Researcher: The target is an SCP domain-containing protein from Propionibacteriaceae, with this sequence: MNRSGKSLVSTAIASAVLGVASMSAPVASAAVQEMNPQEQEVLRLVNVERAKAGCGPVAENPALASSARAHSTDMAQNNYFSHTSQDGRSPFERMRAAGYTGSRMAENIAAGQPTPAAVMESWMNSAGHRANILNCAYTDLGVGYATGGQYGTYWTQNFGG

The starting binder is a nanobody: QVQLVETGGGSVQAGDSLTLSCAASERISSIYVMGWYRQVPGKEREPVAALWIKYDYTNYADSVEGRFTISRDNAKNTMYLRMSSLKPEDTAVYYCAATRRGGWPDEIDYWGQGTQVTVSS

The two are predicted to dock like this:
Amino acid sequence: MNRSGKSLVSTAIASAVLGVASMSAPVASAAVQEMNPQEQEVLRLVNVERAKAGCGPVAENPALASSARAHSTDMAQNNYFSHTSQDGRSPFERMRAAGYTGSRMAENIAAGQPTPAAVMESWMNSAGHRANILNCAYTDLGVGYATGGQYGTYWTQNFGG
Amino acid sequence: QVQLVETGGGSVQAGDSLTLSCAASERISSIYVMGWYRQVPGKEREPVAALWIKYDYTNYADSVEGRFTISRDNAKNTMYLRMSSLKPEDTAVYYCAATRRGGWPDEIDYWGQGTQVTVSS
């Protein structure tokens, strides 16, 4: 009685699992225009002055930053210095057009200052500009820095709260 | 109170050089920023050059960059504007300006009386 029994050889295949480090790129969050180093330093120095005065800090606001950057760029490119842009808009109209919804708004501008420290010194030694920086009711800030034009540099602060 | 007195204006030919002086009534080392403006009749004053005293920094209007040089002599309490390669469009009254402290350019504290520069073609 011949039954052909085939031997089953169980071959254990040792799978070397190479730990491939999952290089999952983080999902990009909604892009916010990044502050340049000059704009970052102005924000920092504003909050230094506000802390001395007993105010809460202001935070960067994307709508106010967009409005402030656009205004500094416009002044530099078109060689003017004014709160009123050449299309006739006030600072408040520009901030609203950029999407800012806060009820309190103010603007400081300056031109020619070579550094964030210089522009902050200029504003803090001006009663009207200082009053905006030290208004504790503001919670939001946008900073705009541009180069070029007749003054070489242009600076805008848009406050909100 | 700072008083500013300009000198050195006059009539020259295109391509010539001219140096303006601005004498200050107090030490310029205590001034935040000094500068030169110019005015053509019927137009607003326009910036020409600025000297940021504390920061030892200068800037120039695009129309004069590379031709004009702002400088100072602290011992004489004097700021200078050396104007080279002059053009007929540089014809204007030139004013010295200063801010002891506070905002620039919207809070200029002191102005000189002006000096005429005329450049013939």

How does it sit on the target?

Modeller: All structures and binding outcomes here are computed, not measured. Numbering is sequential along each chain.

The binder's CDR2 puts Trp52 against the target's Gly112 to Pro114 loop, while Lys54 and Tyr55 engage target Glu121 on the adjoining helix, beside Tyr32 of CDR1. CDR3 hydrogen-bonds to target Gln113, Ser122, Asn125, Ser126 and His129, and rests on target Phe81. Framework residues Tyr37 and Pro47 meet the target loop carrying Tyr151.

Researcher: The first trial is Trp52 to Gly with Lys54 to Tyr. Keep or toss?

Modeller: Toss; predicted binding is far worse. Trp52 covered the target's Gly112 to Pro114 loop, and Lys54 formed a salt bridge with target Glu121. The variant has no reliable pose. Losing the ring, the charge or both could be responsible.

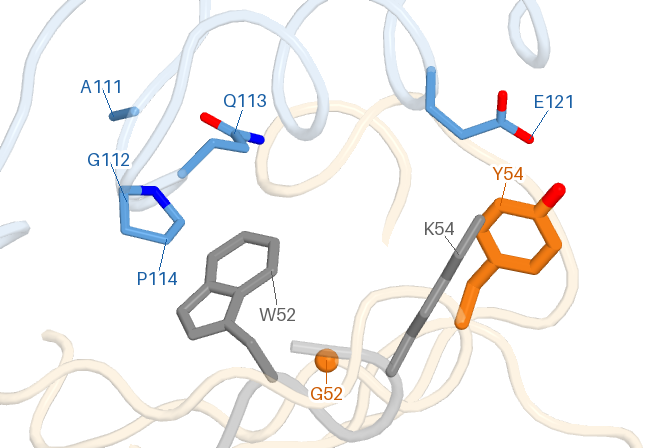
Trp52 to Gly and Lys54 to Tyr near target Gly112, Pro114 and Glu121, with old side chains gray, new ones orange and target residues blue. In every panel, a dashed line is a polar contact in that particular model; the text follows the consensus of the predictions, so the two can differ.

Researcher: Does Tyr57 to Asp make it bind better?

Modeller: Yes, predicted binding goes up, and this becomes the current lead. Either residue at this CDR2 position touches target Pro114, so the large ring seems dispensable. Binder Tyr55 shifts from that proline to target Ala117, bonding to its backbone, and binder Tyr37 settles against target Tyr151. The benefit may come from these adjustments.

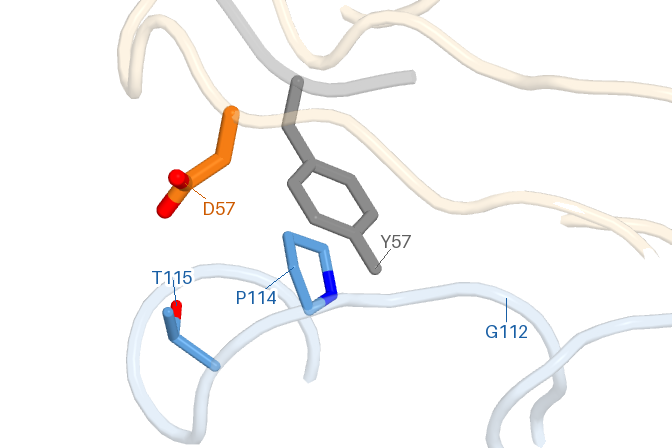
Tyr57 to Asp beside target Gly112, Pro114 and Thr115.

Researcher: After Tyr55 to Val and Arg101 to Lys, how well does it bind?

Modeller: Far less well, by prediction. Tyr55 lay along the target helix, hydrogen-bonding to Ala117 and Glu121, whereas valine hardly reaches it. In CDR3, Arg101 bonded to target Asn125, which lysine only grazes. Both replacements look too short, but their effects cannot be separated.

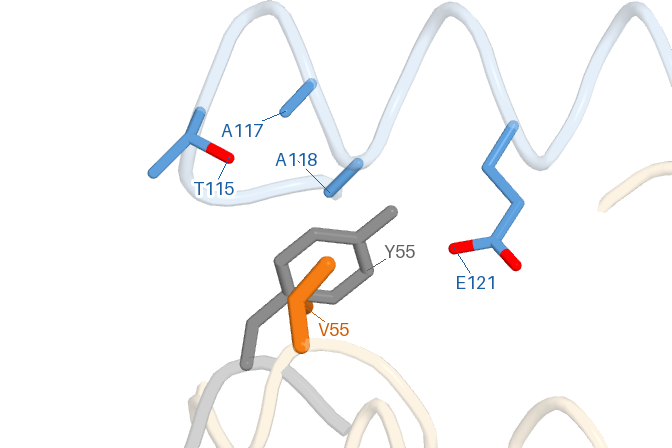
Tyr55 to Val beside target Ala117, Ala118 and Glu121.

Researcher: Does the Trp52 to Tyr variant hold on as well as the current lead?

Modeller: No, it is predicted to hold less well. Tyrosine keeps tryptophan's loop contacts and adds a hydrogen bond to the backbone of target Gln113. However, CDR3 rearranges: Trp104 loses a backbone bond to target Ala111, and Asp106 its bond to target His129. Those losses may outweigh the gains.

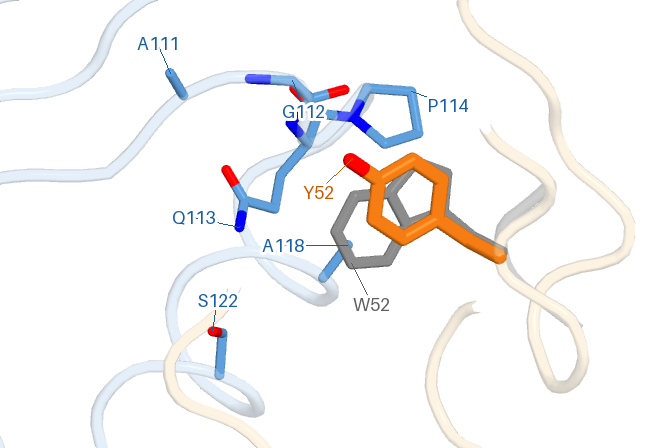
Trp52 to Tyr against target Gly112, Gln113 and Pro114.

Researcher: Can I order Gly103 to Asn without worrying about losing binding?

Modeller: Yes, binding is expected to improve, and the mutation joins Asp57 in the current lead. This CDR3 glycine only brushed target Ser122 and Ser126. Asparagine hydrogen-bonds to the target's Ile109 backbone and Ser122, and lies against its His129. The amide seems to fill an unused polar site, outweighing the loss of binder Asp106's bond to that histidine.

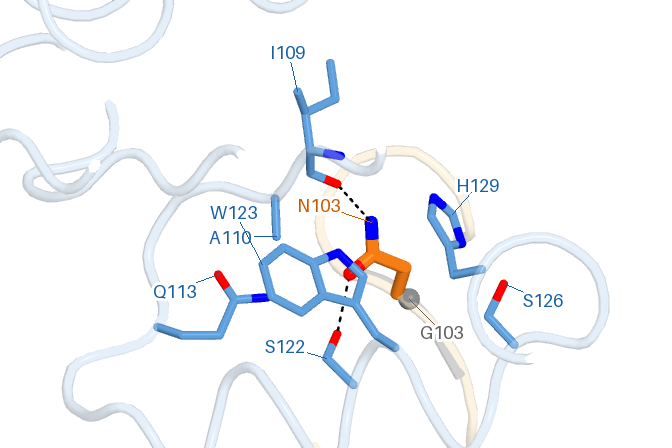
Gly103 to Asn among target Ile109, Ser122 and His129.

Researcher: How does Tyr55 to Glu compare with the current lead?

Modeller: It is predicted to underperform by a wide margin. A ring that bonded to target Glu121 gives way to a negative charge beside it, and binder Lys54 loses its salt bridge there too. Repulsion probably compounds the lost packing on the helix.

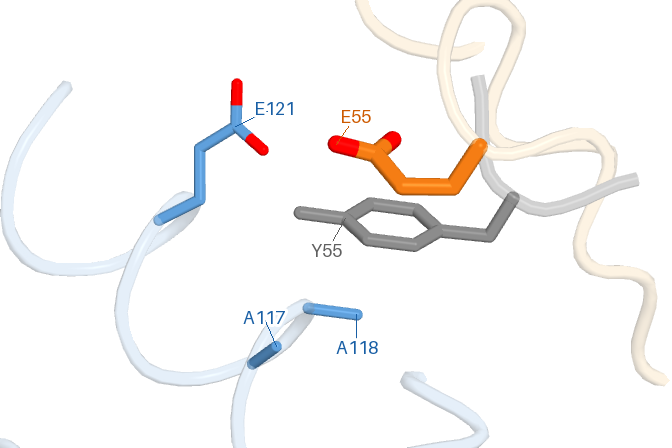
Tyr55 to Glu near target Ala117, Ala118 and Glu121.

Researcher: Asp106 to Ser: keep or toss?

Modeller: Toss; computed binding falls sharply. This CDR3 aspartate rested against target Phe81, and with serine the binder cannot be placed with confidence. That contact alone doesn't explain so large a drop.

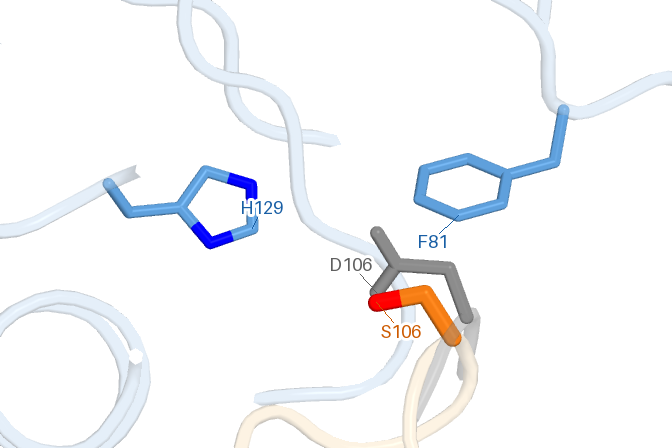
Asp106 to Ser near target Phe81 and His129.

Researcher: Does Trp104 to Ser improve binding?

Modeller: No, predicted binding is much worse, with no dependable pose. Trp104 used its backbone to bond to target Ala111, Gln113 and Ser122. Serine has the same backbone atoms, so the bulky ring may be what holds this stretch of CDR3 in position.

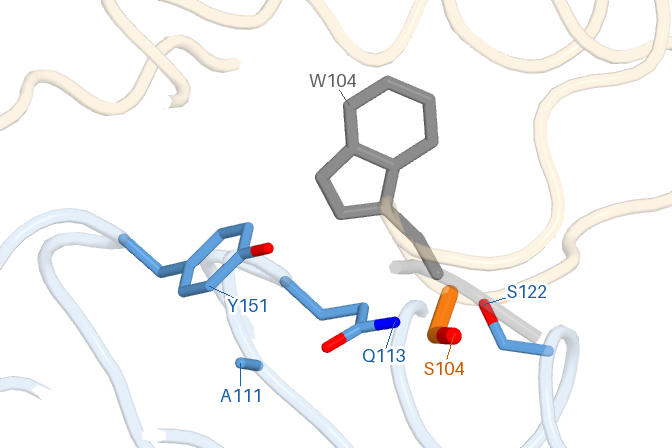
Trp104 to Ser among target Ala111, Gln113, Ser122 and Tyr151.

Researcher: After Asp57 to His and Thr99 to Val, how well does it bind?

Modeller: Better, by prediction, so both enter the current lead alongside Asn103. Histidine touches target Pro114 as aspartate did, and neither residue at CDR3 position 99 makes steady target contact. Binder Tyr55 returns to target Pro114, and Asn103 gains packing against target Ala110. Target Ser122 now bonds to binder Tyr32 in place of Gly102 and Asn103. The effect may be indirect, and neither mutation can be credited alone.

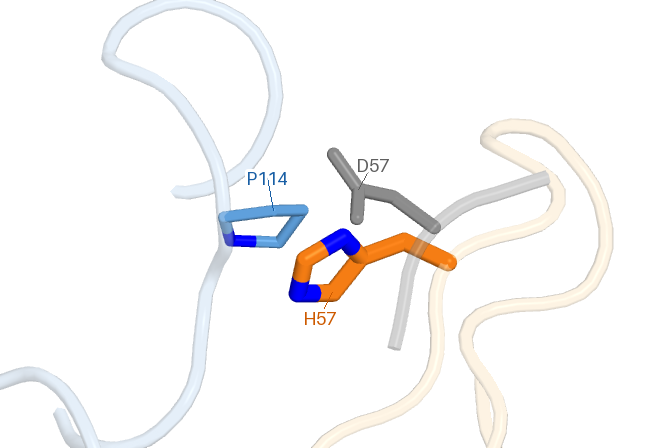
Asp57 to His beside target Pro114.

Researcher: Does the Pro105 to Leu variant hold on as well as before?

Modeller: No, its modelled hold is far weaker, and its placement is uncertain. Pro105 nestled among target Phe81, Ala111 and Tyr151. Leucine is also hydrophobic, so the site probably depends on proline's compact shape or its stiffening of CDR3.

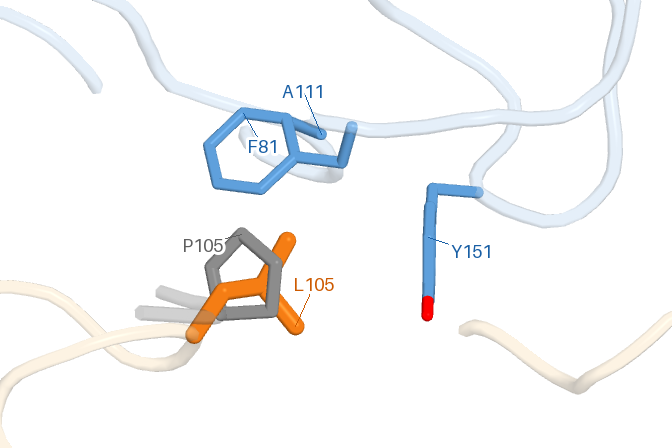
Pro105 to Leu among target Phe81, Ala111 and Tyr151.

Researcher: Can I order Asn103 to Pro and count on keeping binding?

Modeller: No, a large drop is predicted. Asparagine in the current lead bonds to the target's Ile109 backbone and Gln113. Proline cannot donate hydrogen bonds and simply leans on target Ser122 and Ser126. Neighbouring Trp104 also loses its backbone bond to target Ala111, suggesting a distorted loop.

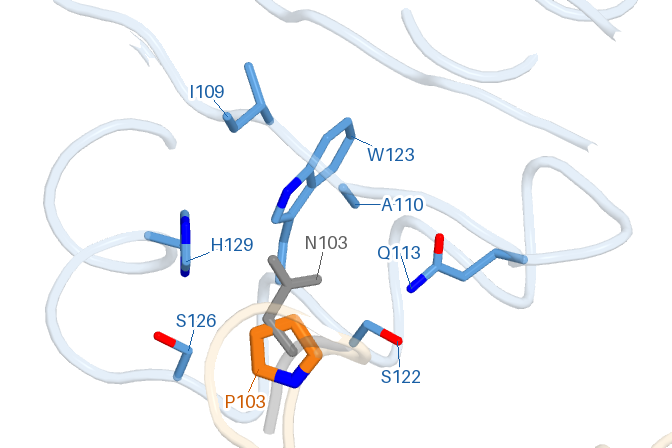
Asn103 to Pro near target Ile109, Gln113, Ser122 and Ser126.

Researcher: Evaluate Asn103 to Ile against the current lead.

Modeller: It is expected to fall far short. Isoleucine fits against target Ala110, Ser122, Trp123 and Ser126 but lacks the amide's hydrogen bonds. Binder Trp104 and Glu46 also lose their bonds to target Ala111 and Gln150, respectively. Hydrophobic packing appears a poor substitute for polar pairing here.

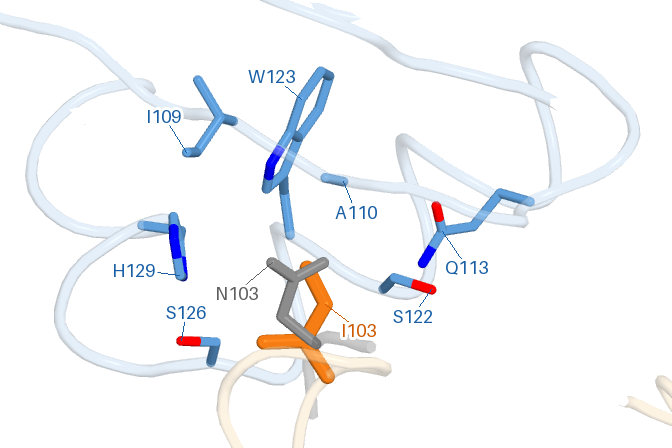
Asn103 to Ile among target Ala110, Ser122, Trp123 and Ser126.

Researcher: Tyr55 to Phe with Asp106 to Glu: keep or toss?

Modeller: Toss; predicted binding worsens greatly. Without the hydroxyl, position 55 loses its bond to target Glu121, and it leaves target Pro114 while still touching Ala118. The longer Glu106 stays on target Phe81 and adds a bond to target His129. The missing hydroxyl is a plausible cause, but this trial doesn't isolate it.

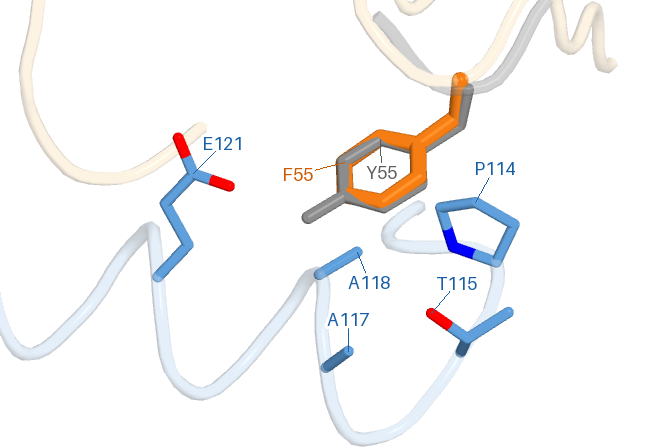
Tyr55 to Phe beside target Pro114, Ala118 and Glu121.

Researcher: Does Glu107 to Leu make it bind better?

Modeller: No, computed binding is far worse. This CDR3 glutamate hydrogen-bonded to target Ser126, whereas leucine finds no lasting contact. Binder Asn103 slips off target Ala110, and Trp104 loses its bond to target Ala111, so the polar contact may help anchor the loop.

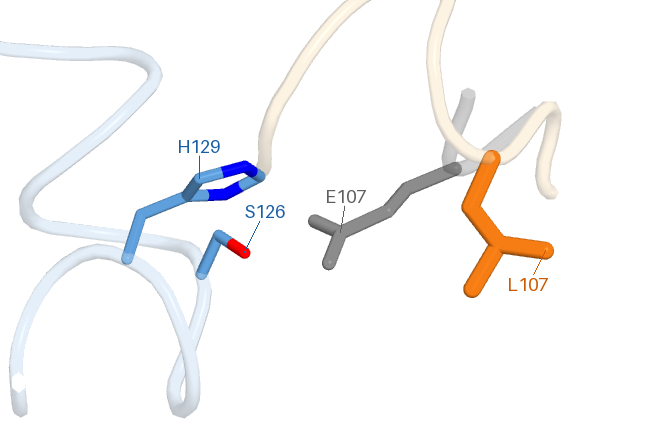
Glu107 to Leu near target Ser126 and His129.

Researcher: After Tyr55 to Phe and Pro105 to Tyr, how well does it bind?

Modeller: Much less well in the prediction, which yields no trustworthy pose. Phenylalanine lacks the hydroxyl that bonded to target Glu121, and tyrosine may crowd proline's niche between target Phe81 and Tyr151. Either or both could be responsible.

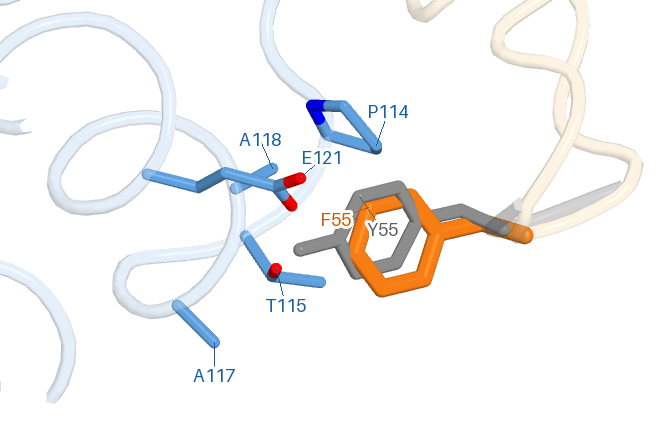
Tyr55 to Phe near target Pro114 and Glu121, with the variant laid onto the earlier design's pose.

Researcher: With Asn103 to Ser and Trp104 to Ser, does it hold on as well?

Modeller: No, it is predicted to hold far less well, and no clear pose emerges. The original pair bonded to target Ile109, Ala111 and Gln113. Trp104 to Ser was already very damaging alone, so this says little about serine at 103.

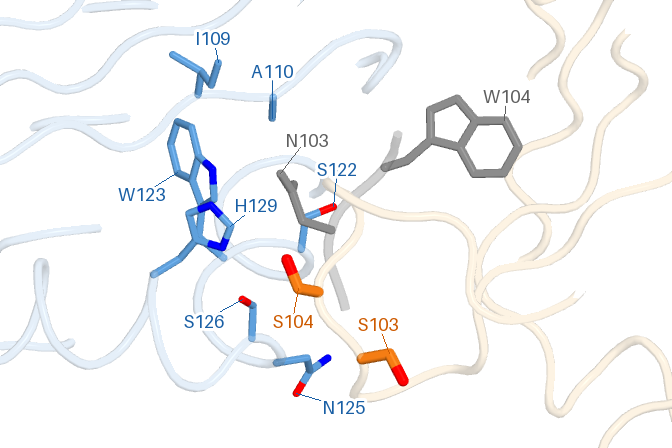
Asn103 to Ser and Trp104 to Ser near target Ile109, Ser122 and His129, with the variant laid onto the earlier design's pose.

Researcher: Can I order Arg101 to Gln with Asn103 to Ser without losing binding?

Modeller: No, binding is expected to drop steeply. Glutamine only skims target Asn125, to which arginine bonded. Serine touches target Ser122 but misses asparagine's bonds to target Ile109 and Gln113, and binder Trp104 again loses its bond to target Ala111. Shorter reach may matter at either position.

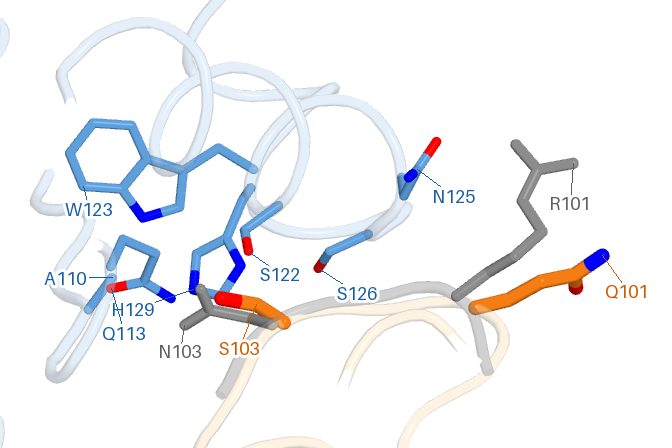
Asn103 to Ser and Arg101 to Gln near target Gln113, Ser122 and Asn125.

Researcher: Which design is best overall?

Modeller: The current lead, which differs from the start by Tyr57 to His, Thr99 to Val and Gly103 to Asn. It is predicted to bind far better than the starting design, with a confidently modelled interface. Its sequence is: QVQLVETGGGSVQAGDSLTLSCAASERISSIYVMGWYRQVPGKEREPVAALWIKYDHTNYADSVEGRFTISRDNAKNTMYLRMSSLKPEDTAVYYCAAVRRGNWPDEIDYWGQGTQVTVSS

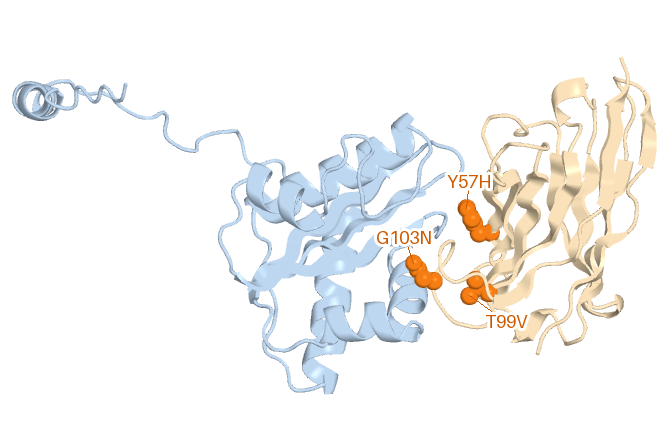
The whole final complex, with the target pale blue, the binder pale orange and the side chains that differ from the start as orange spheres.

Researcher: What does this target want from a binder?

Modeller: In CDR3, the predictions favor an asparagine amide at 103 reaching the target's Ile109 backbone, a bulky tryptophan at 104, and a compact proline at 105 between target Phe81 and Tyr151. Many weaker variants lose the backbone bond from Trp104 to target Ala111, so it appears worth protecting. Around that core, they favor keeping Arg101 for target Asn125, Asp106 beside target Phe81, and Glu107 for target Ser126.

In CDR2, they favor tryptophan at 52 over the target's Gly112 to Pro114 loop, with Tyr55's hydroxyl and Lys54's positive charge facing target Glu121. Evidence for that hydroxyl, Lys54 and Arg101 rests on paired mutations. Position 57 accepts varied side chains.

They argue against placing an acid beside target Glu121, shrinking the aromatic anchors, enlarging Pro105, or trading the hydrogen bonds at binder positions 103 and 107 for hydrophobic side chains.